# Side-chain swaps in an antibody against a DUF4348 protein

The site on this DUF4348 domain-containing protein from Saprospiraceae poses a mixed chemical problem. Its strands present methionines and aromatic rings among charged side chains, with largely polar loops alongside, so a binder must cover nonpolar surface while accommodating groups that prefer water.

Target: MIGLLSCRPKADTQHGPETEFKEGQNEFDLLPESFKHFYSEFHKDSLFQIAHVTFPLEGLPDLTDPEYIGDEKFFWSADQWRFHNAMNSDNPKFKVSYTNMGNVLIIETVTDIKYDLTMIRRFAFSNGQWALIYYAGMNKYSVKEK

Starting antibody Fv: VH: QVQLQESGPGLVKPSETLSLTCTVSGGSSSSIVYEWGWIRQPPGKGLEWIGSISQSLSTEYNPSLKSRVTISVDTSKNQFSLKMNSMTAADTAVYYCARLDLIVQLQQNPTESLYVDYWGQGTLVTVSS VL: QSALTQPPSVSGAPGQRVAISCTGSSATIGPYNFVHWYQQLPRTAPKLLIYGNDKRASGVPDRFSGSQSGTSASLVITGLQPEDEADYFCQSEDSNTDSIVFGTGTKVTVL

In silico complex, binder last:
């Protein structure tokens, strides 16, 4: 299995064997140590979490009509924010993936395999700390990119 | 808003095939991900899921019925259908067509499930000579 | 066959609280399952009451509530009304077979 998505023909990559059993934990373990520490703290405490979200937070609600995705920007507000638990679950109905863009942007996706619904969170490193900068709930996207 | 109406014979002979059709009508639905299903209820008894078909035409069937059940969709007629082979007296029941909606939640454990948000009114099917 | 066990009947006087249990296994009511509830009035089709353990369907009064803990779920009716006399069914999915399963059903009688 490849270790990093940014290193395919478009960028440098690390490669792993296909036969290695993968949990979302294996991809997670390869992320920067500063991010892994942040991720743990981010999901432990609601005050820490809110302080490390960039409000107004760009994203999408759950189950947005695919015809309207991309039409208008949606923003989460701090006063309507609901606490996020860690999403690296072992539920086999879901696939968790991480994309590392130069150790400064981490893209987390959680996909409902059966229904092809995907949650996206983007975390950015800026001014010495990580923050959540984008959150889209479970949504169905265009199949053209498959 | 969504309306479901079962149609088909009310009487089926033993060993023959039941064929039911559900006509889907009504206005727009706000649901993005859903399935079409069949559920039955023997008189005075509980509910039994027969099977369902997804928007991508993938089917799932109750394991106890799987060998004799087929569910299909006719999008040109806004219909989906149930065929059940080798009917016996034990198959006498009210048959409901249904729309199954999806709930997904990530904020505790990633979890998803189908539930019935629209039921047809039901049609009694009696298996008798 | 039903994989979820419910009491056959429960009863209460108007204004009282009744609770209906729905007992499964780790495969049917566990950390990766939702429980849904349906009300069936006499000689009618069932209708959705509670979905996702605790979410009320549109038009359902807030005296109905649902919860899930361990391998069991509960439907609670507070302020019991005569029109609540009906059959109640829980529903989940069996993780082993990806099958929808219903509970055995509970008749609620208002005394």
């Amino acid at each position: 299995m490849i270790g990093l998505l940014s290193c395919r023909p478009k960028a440098d990559t690390q490669h792993g064997p296909e036969t290695e059993f993968k949990e979302g934990q294996n991809e997670f373990d390869l992320l920067p140590e500063s991010f892994k520490h942040f991720y743990s703290e981010f999901h432990k405490d609601s005050l820490f979490q809110i302080a490390h979200v960039t409000f107004p937070l760009e994203g999408l609600p759950d189950l947005t009509d695919p015809e309207y995705i991309g039409d208008e920007k949606f923003f989460w507000s701090a006063d309507q924010w609901r606490f996020h638990n860690a999403m690296n679950s072992d539920n086999p109905k879901f696939k968790v993936s991480y994309t590392n863009m130069g150790n400064v942007l981490i893209i987390e996706t959680v996909t409902d395999i059966k229904y092809d619904l995907t949650m996206i969170r983007r975390f950015a490193f800026s001014n010495g700390q990580w923050a959540l900068i984008y959150y889209a709930g479970m949504n169905k996207y265009s199949v053209k990119e498959k | 808003q969504v309306q479901l109406q079962e149609s088909g014979p009310g009487l089926v002979k033993p060993s023959e095939t039941l064929s039911l059709t559900c006509t889907v009508s009504g206005g727009s639905s706000s649901s993005i991900v859903y399935e079409w299903g069949w559920i039955r209820q023997p008189p005075g008894k509980g509910l039994e899921w027969i099977g369902s078909i997804s928007q991508s035409l993938s089917t799932e069937y109750n394991p106890s019925l799987k060998s004799r059940v087929t569910i299909s969709v006719d999008t040109s007629k806004n219909q989906f259908s149930l065929k059940m082979n080798s009917m016996t007296a034990a198959d006498t029941a009210v048959y409901y067509c249904a729309r199954l909606d999806l709930i997904v939640q990530l904020q505790q454990n990633p979890t998803e499930s189908l539930y019935v948000d629209y039921w047809g009114q039901g049609t009694l099917v009696t298996v008798s000579s | 066959q039903s994989a979820l066990t419910q009491p056959p009947s429960v009863s209460g006087a108007p204004g009282q609280r009744v609770a209906i249990s729905c007992t499964g296994s780790s495969a049917t009511i566990g950390p990766y399952n939702f429980v849904h509830w349906y009300q069936q009035l006499p000689r009618t089709a069932p209708k959705l009451l509670i979905y996702g353990n605790d979410k009320r369907a549109s038009g359902v009064p807030d005296r109905f509530s649902g919860s899930q803990s361990g391998t069991s779920a509960s439907l609670v009716i507070t302020g019991l009304q005569p029109e609540d006399e009906a059959d109640y069914f829980c529903q989940s999915e069996d993780s082993n077979t990806d099958s929808i399963v219903f509970g055995t059903g509970t008749k609620v009688t208002v005394l």

Numbering is sequential along each chain and follows no antibody scheme. All structures and changes in binding are computed predictions, with nothing measured in the laboratory. Each mutant is built from, and compared with, the best design so far, called the working design.

## 1. Heavy-chain Leu102→Glu

Leu102, in the third heavy-chain binding loop (CDR-H3), rests against target Tyr115. The predicted effect of swapping it for glutamate is strongly negative. The mutant cannot be placed reliably on the target, so its contacts are unknown, but burying a charge against an aromatic ring is a plausible cost.

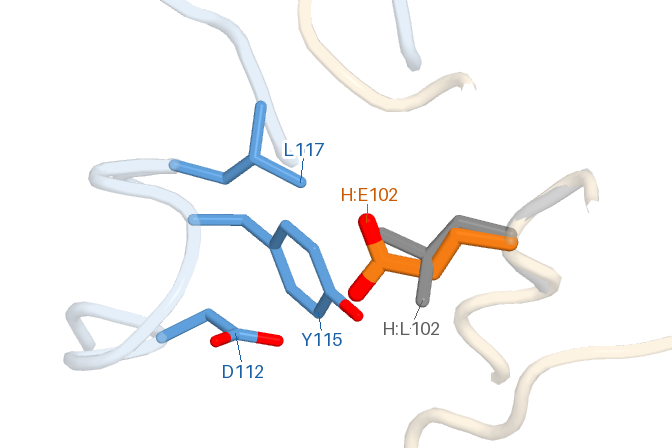
Heavy-chain Leu102→Glu is overlaid on the earlier pose, with the old side chain gray, the new one orange, and target Asp112, Tyr115 and Leu117 blue. These views use one predicted model apiece and draw its polar contacts as dashes; the discussion ignores those that don't recur across predictions.

## 2. Heavy-chain Leu106→Ile

Leu106 lies against target Met87, Phe94, Met119 and Met138. Isoleucine has a positive predicted effect and enters the working design. It keeps the methionine contacts and trades Phe94 for target Val110, while heavy-chain Gln107 loses a backbone hydrogen bond to target Asn85. Branching nearer the backbone may fit this nonpolar patch better.

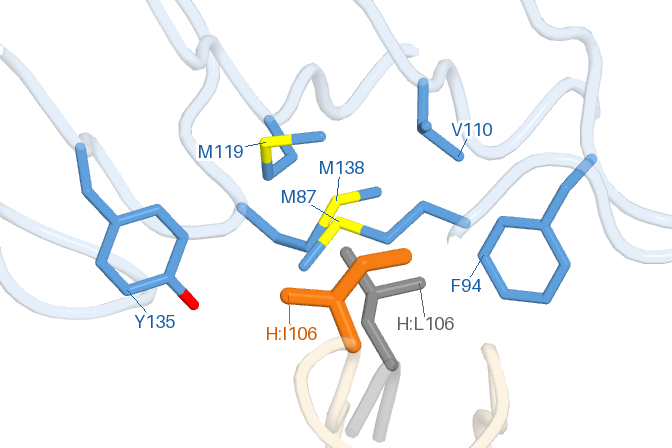
Heavy-chain Leu106→Ile is shown with target Met87, Phe94, Val110, Met119 and Met138.

## 3. Heavy-chain Ile106→Glu + Pro110→Arg + Thr111→Asp

Ile106 covers the methionine patch, Pro110 contacts target Ser89, Asn91 and Phe94, and Thr111 grazes Phe94. Together the swaps have a negative predicted effect. In a shifted pose, Asp111 forms a salt bridge with target Lys93, but Glu106 and Arg110 find no stable partners. Lost nonpolar packing probably outweighs the new ion pair.

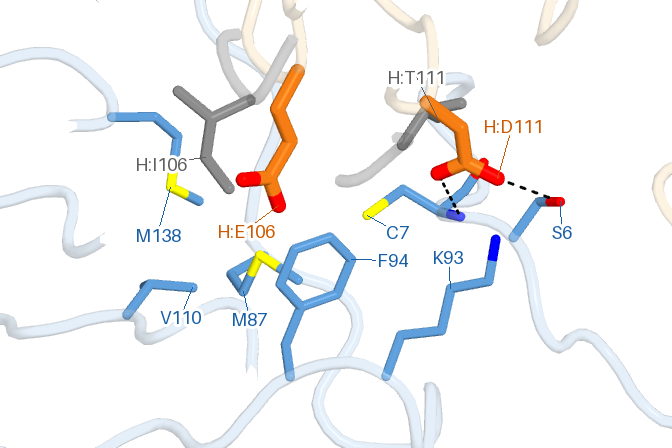
Heavy-chain Ile106→Glu + Thr111→Asp is shown with target Met87, Lys93, Phe94 and Met138.

## 4. Heavy-chain Gln108→Gly + Glu112→Leu

Gln108 makes a backbone hydrogen bond to target Asn85. Glu112 pairs with target Lys93 and touches Phe94 and Tyr115, but sits near the like charge of target Asp112. The predicted effect is positive, and both swaps are carried forward.

Gly108 bonds backbone to backbone with target Phe83 and Asn85, while Leu112 lies against target Phe94 and Asp112. The pose shifts, bringing heavy-chain Gln105 onto target Arg82 and leaving Ile106 against target His84 and Tyr135. Glycine's flexibility and relief of charge repulsion may both help, but their shares cannot be separated.

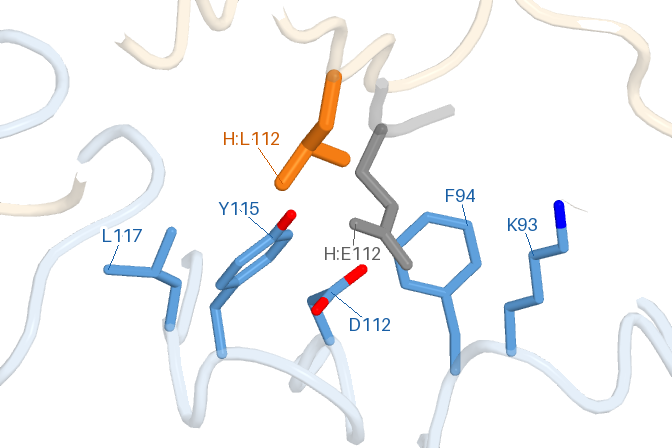
Heavy-chain Glu112→Leu is shown with target Lys93, Phe94, Asp112 and Tyr115.

## 5. Heavy-chain Gly108→Ser

Gly108 pairs with the target backbone at Phe83 and Asn85. With serine, the predicted effect is negative. The pose moves and only the Phe83 bond survives, suggesting that even a small side chain hinders the backbone shape needed here.

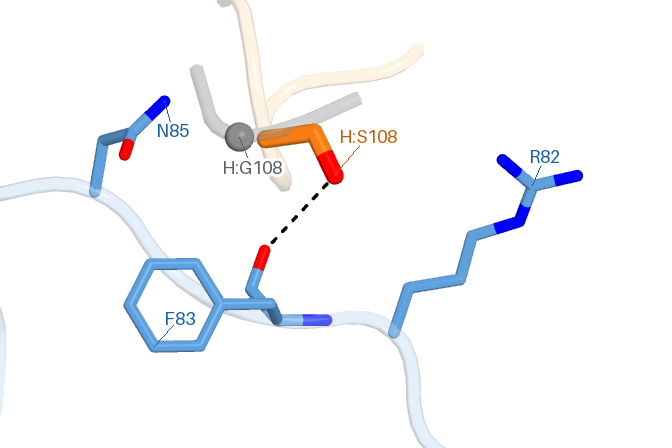
Heavy-chain Gly108→Ser is shown with target Arg82, Phe83 and Asn85.

## 6. Heavy-chain Glu35→Thr + Gln105→Tyr

Glu35, in CDR-H1, forms a salt bridge with target Lys114 and a hydrogen bond to Tyr115, while Gln105 leans on target Arg82. The pair has a strongly negative predicted effect. Thr35 only brushes Tyr115, and Tyr105 holds no lasting contact. Heavy-chain Glu60 picks up Lys114 in the altered pose, but Gly108 loses target Phe83. Either swap could be responsible.

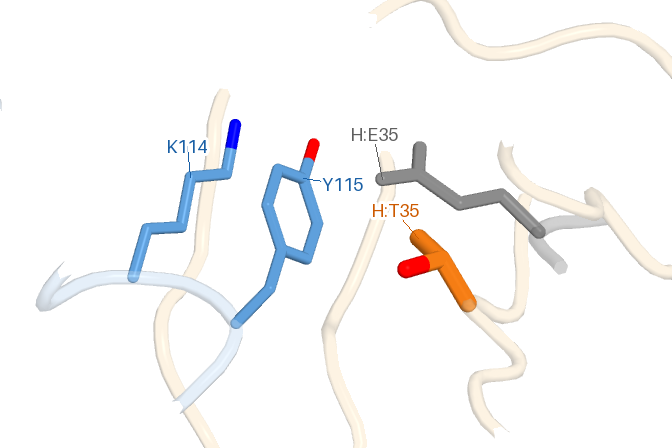
Heavy-chain Glu35→Thr is shown with target Lys114 and Tyr115.

## 7. Heavy-chain Ile106→Tyr

Ile106 sits against target His84 and Tyr135. The predicted effect of tyrosine is strongly negative. Tyr106 contacts target His84, Met87 and Met119 and hydrogen-bonds to the Asn85 backbone, but the pose shifts, separating heavy-chain Glu35 from target Lys114 and Tyr115, and heavy-chain Gln105 from target Arg82. With the loop as it stands, the ring may fit only at a cost elsewhere.

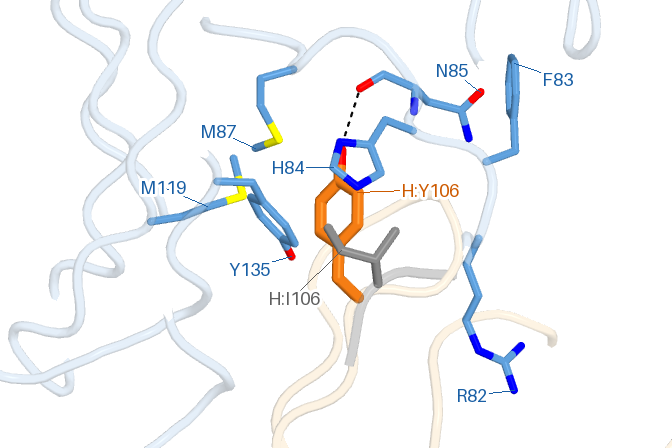
Heavy-chain Ile106→Tyr is shown with target His84, Asn85, Met87, Met119 and Tyr135.

## 8. Light-chain Ser95→Asp

Ser95, in CDR-L3, makes marginal contact with target Lys93. Aspartate produces a large negative predicted effect. It forms a salt bridge with Lys93, yet heavy-chain Gln105 and Ile106 leave target Arg82 and His84, respectively. The new attraction may draw the antibody out of a better arrangement.

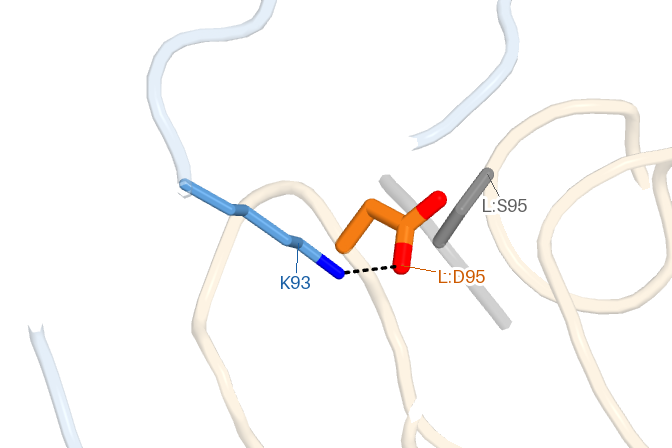
Light-chain Ser95→Asp is shown with target Lys93.

## 9. Heavy-chain Gly108→Leu

This swap puts a bulky side chain where glycine bonds to target Phe83 and Asn85. Its predicted effect is negative. Leu108 keeps a backbone hydrogen bond to Asn85 but loses Phe83, and neighbouring contacts rearrange. As with serine, restricted backbone freedom is the likely cause.

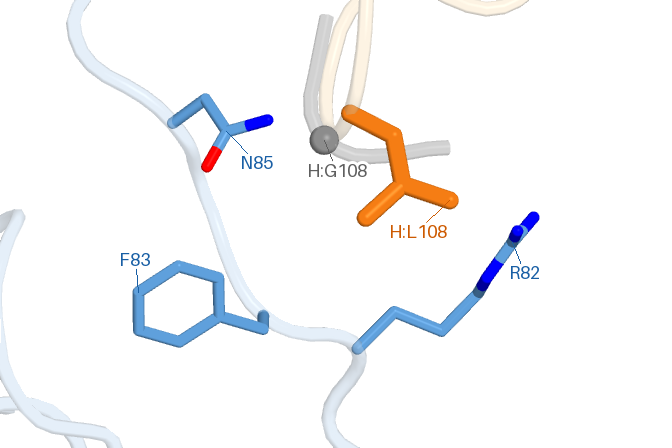
Heavy-chain Gly108→Leu is shown with target Arg82, Phe83 and Asn85.

## 10. Heavy-chain Ile106→Tyr + Asn109→His + light-chain Ser95→Asp

Ile106 touches target His84 and Tyr135, Asn109 skims target Asn85 and Ala86, and Ser95 just reaches target Lys93. The combined predicted effect is negative. Tyr106 meets target His84 and Met119, His109 stays peripheral, and Asp95 pairs with Lys93. Heavy-chain Val33 and Glu35 lose contacts around target Tyr115, so the change of pose may cost more than the new contacts return.

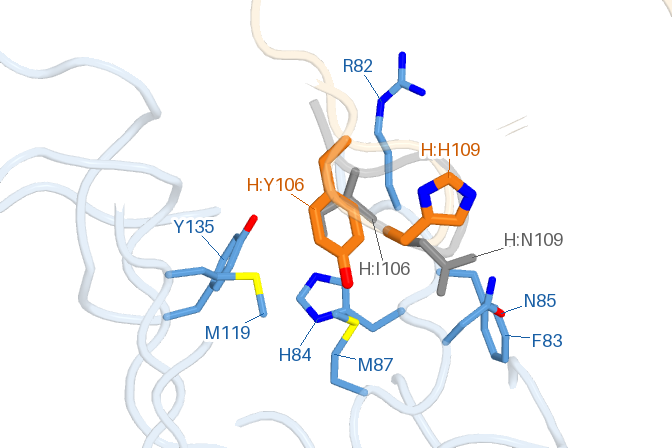
Heavy-chain Ile106→Tyr + Asn109→His is shown with target His84, Asn85, Met87 and Met119.

## 11. Heavy-chain Val104→Asn + Asn109→Thr + light-chain Asp98→Thr

Val104 nestles against target Asp62, Leu63 and Met138, Asn109 lightly touches target Asn85 and Ala86, and Asp98 forms a salt bridge with target Lys93. For this mutant the predicted effect is negative. Asn104 hydrogen-bonds to Asp62 and Thr109 to the Asn85 backbone, but the Leu63 contact, the salt bridge and heavy-chain Gly108's bond to target Phe83 disappear. The new hydrogen bonds, which compete with water, probably cannot repay these losses.

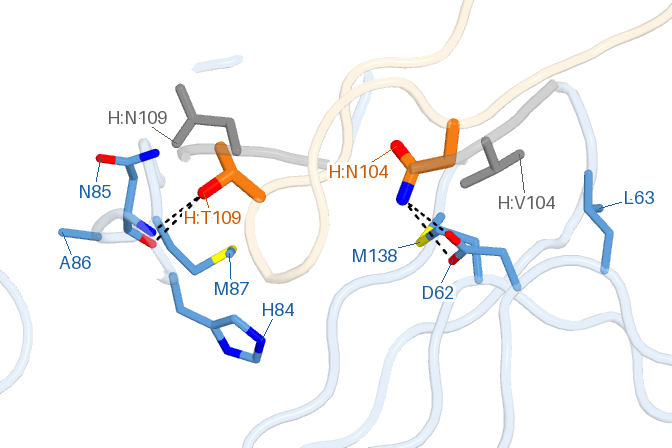
Heavy-chain Val104→Asn + Asn109→Thr is shown with target Asp62, Leu63, Asn85 and Met138.

## 12. Heavy-chain Ile106→Phe

Phenylalanine replaces the isoleucine beside target His84 and Tyr135. The predicted effect is negative. The ring settles instead on target Met87, Phe94, Met119 and Met138. Heavy-chain Pro110 already covers much of that patch in the working design, so the two may compete, though the contacts do not settle the cause.

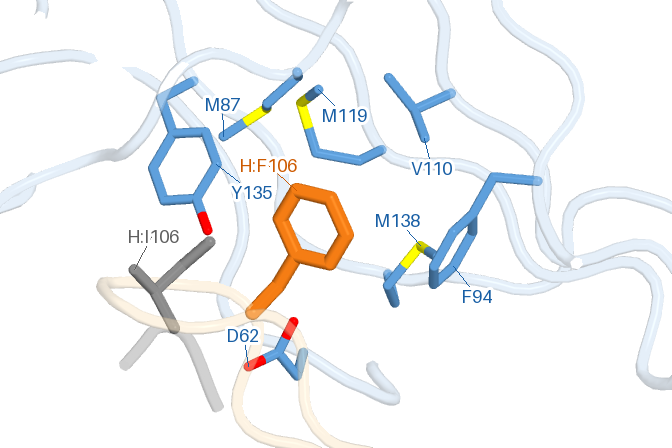
Heavy-chain Ile106→Phe is shown with target Met87, Phe94, Met119, Tyr135 and Met138.

## 13. Heavy-chain Leu57→Gly + Ile106→Tyr + Pro110→Leu

Leu57, in CDR-H2, has no persistent target contact. Ile106 touches target His84 and Tyr135, and Pro110 covers target Phe94, Met119 and Met138. The predicted effect is positive, and all three swaps join the working design.

Tyr106 contacts target His84, Met87, Met119, Arg121 and Tyr135, with hydrogen bonds to Arg121 and the Asn85 backbone. Leu110 keeps proline's partners and adds Met87, while Gly57 stays unengaged. Heavy-chain Asn109 gains a hydrogen bond to target Asn85, although Glu35 loses its bonds to target Lys114 and Tyr115. Since tyrosine alone is unfavourable, replacing the rigid proline may let the loop seat the ring. No mutant isolates that swap, however, and Gly57 could act indirectly.

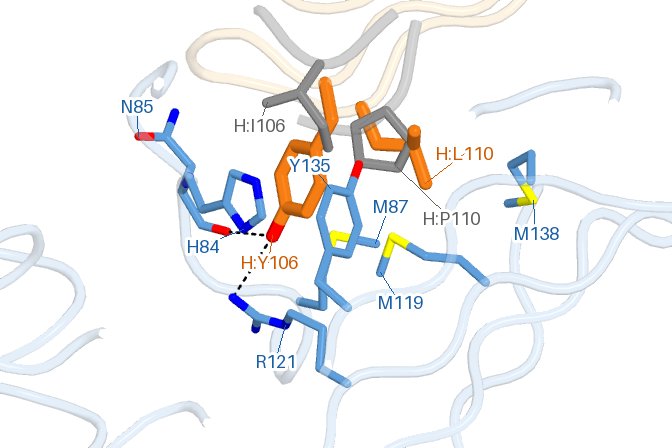
Heavy-chain Ile106→Tyr + Pro110→Leu is shown with target His84, Asn85, Met87, Met119, Arg121, Tyr135 and Met138.

## 14. Heavy-chain Ile32→Val

Ile32, in CDR-H1, rests on target Leu63, Asp65 and Pro66. The predicted effect of valine is about neutral, and isoleucine stays. Val32 retains Leu63 and Pro66, suggesting that the Asp65 contact adds little.

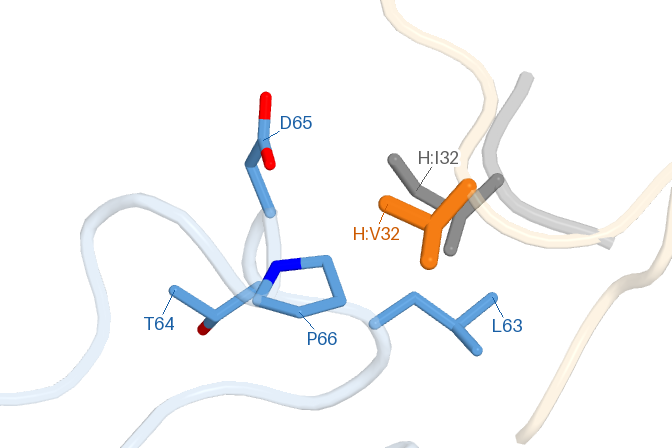
Heavy-chain Ile32→Val is shown with target Leu63, Asp65 and Pro66.

## 15. Heavy-chain Val104→Asp + Leu110→Phe + light-chain Ser95→Asp

Val104 contacts target Asp62, Leu63 and Met138, Leu110 covers target Phe94 and the methionines, and Ser95 grazes target Lys93. These swaps have a strongly negative predicted effect. Asp104 scarcely reaches Leu63, Phe110 loses Met138, and Asp95 pairs with Lys93. Heavy-chain Tyr106 also loses target His84 and its bond to Asn85. Repulsion between Asp104 and target Asp62, or crowding by Phe110, may contribute, and Asp95 is already unfavourable alone in an earlier design.

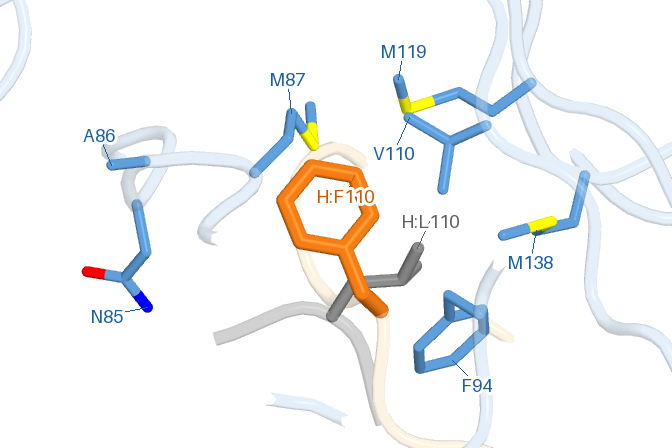
Heavy-chain Leu110→Phe is shown with target Met87, Phe94, Met119 and Met138.

## What this target wants from a binder

Mutant 13 is the best design overall, with a confidently modelled interface and a large positive predicted effect relative to the start. It carries heavy-chain Leu57→Gly + Leu106→Tyr + Gln108→Gly + Pro110→Leu + Glu112→Leu.

Final design: VH: QVQLQESGPGLVKPSETLSLTCTVSGGSSSSIVYEWGWIRQPPGKGLEWIGSISQSGSTEYNPSLKSRVTISVDTSKNQFSLKMNSMTAADTAVYYCARLDLIVQYQGNLTLSLYVDYWGQGTLVTVSS VL: QSALTQPPSVSGAPGQRVAISCTGSSATIGPYNFVHWYQQLPRTAPKLLIYGNDKRASGVPDRFSGSQSGTSASLVITGLQPEDEADYFCQSEDSNTDSIVFGTGTKVTVL

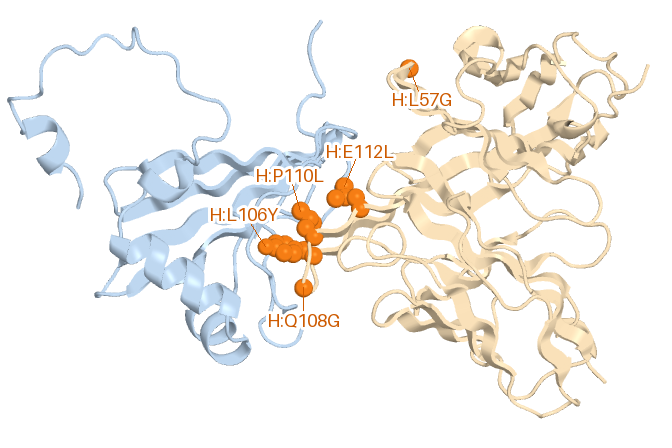
The final complex has the target pale blue, the binder pale orange, and side chains that differ from the start as orange spheres.

The predictions favour an interface carried by CDR-H3. Heavy-chain Leu102, Val104, Leu110 and Leu112 supply aliphatic side chains for target Tyr115, Leu63, Phe94 and the methionines. Heavy-chain position 108 favours glycine, which pairs with the target backbone at Phe83 and Asn85. Heavy-chain position 106 favours isoleucine while Pro110 remains, and tyrosine, reaching target Arg121, when accompanied by Leu110 and Gly57. At the rim, heavy-chain position 32 accepts isoleucine or valine, and light-chain Asp98 provides an acidic partner for target Lys93.

The predictions disfavour charges on the nonpolar patches, side chains at heavy-chain 108, and an added acid at light-chain 95. They favour new salt bridges and hydrogen bonds only where the surrounding packing and backbone pairing hold up.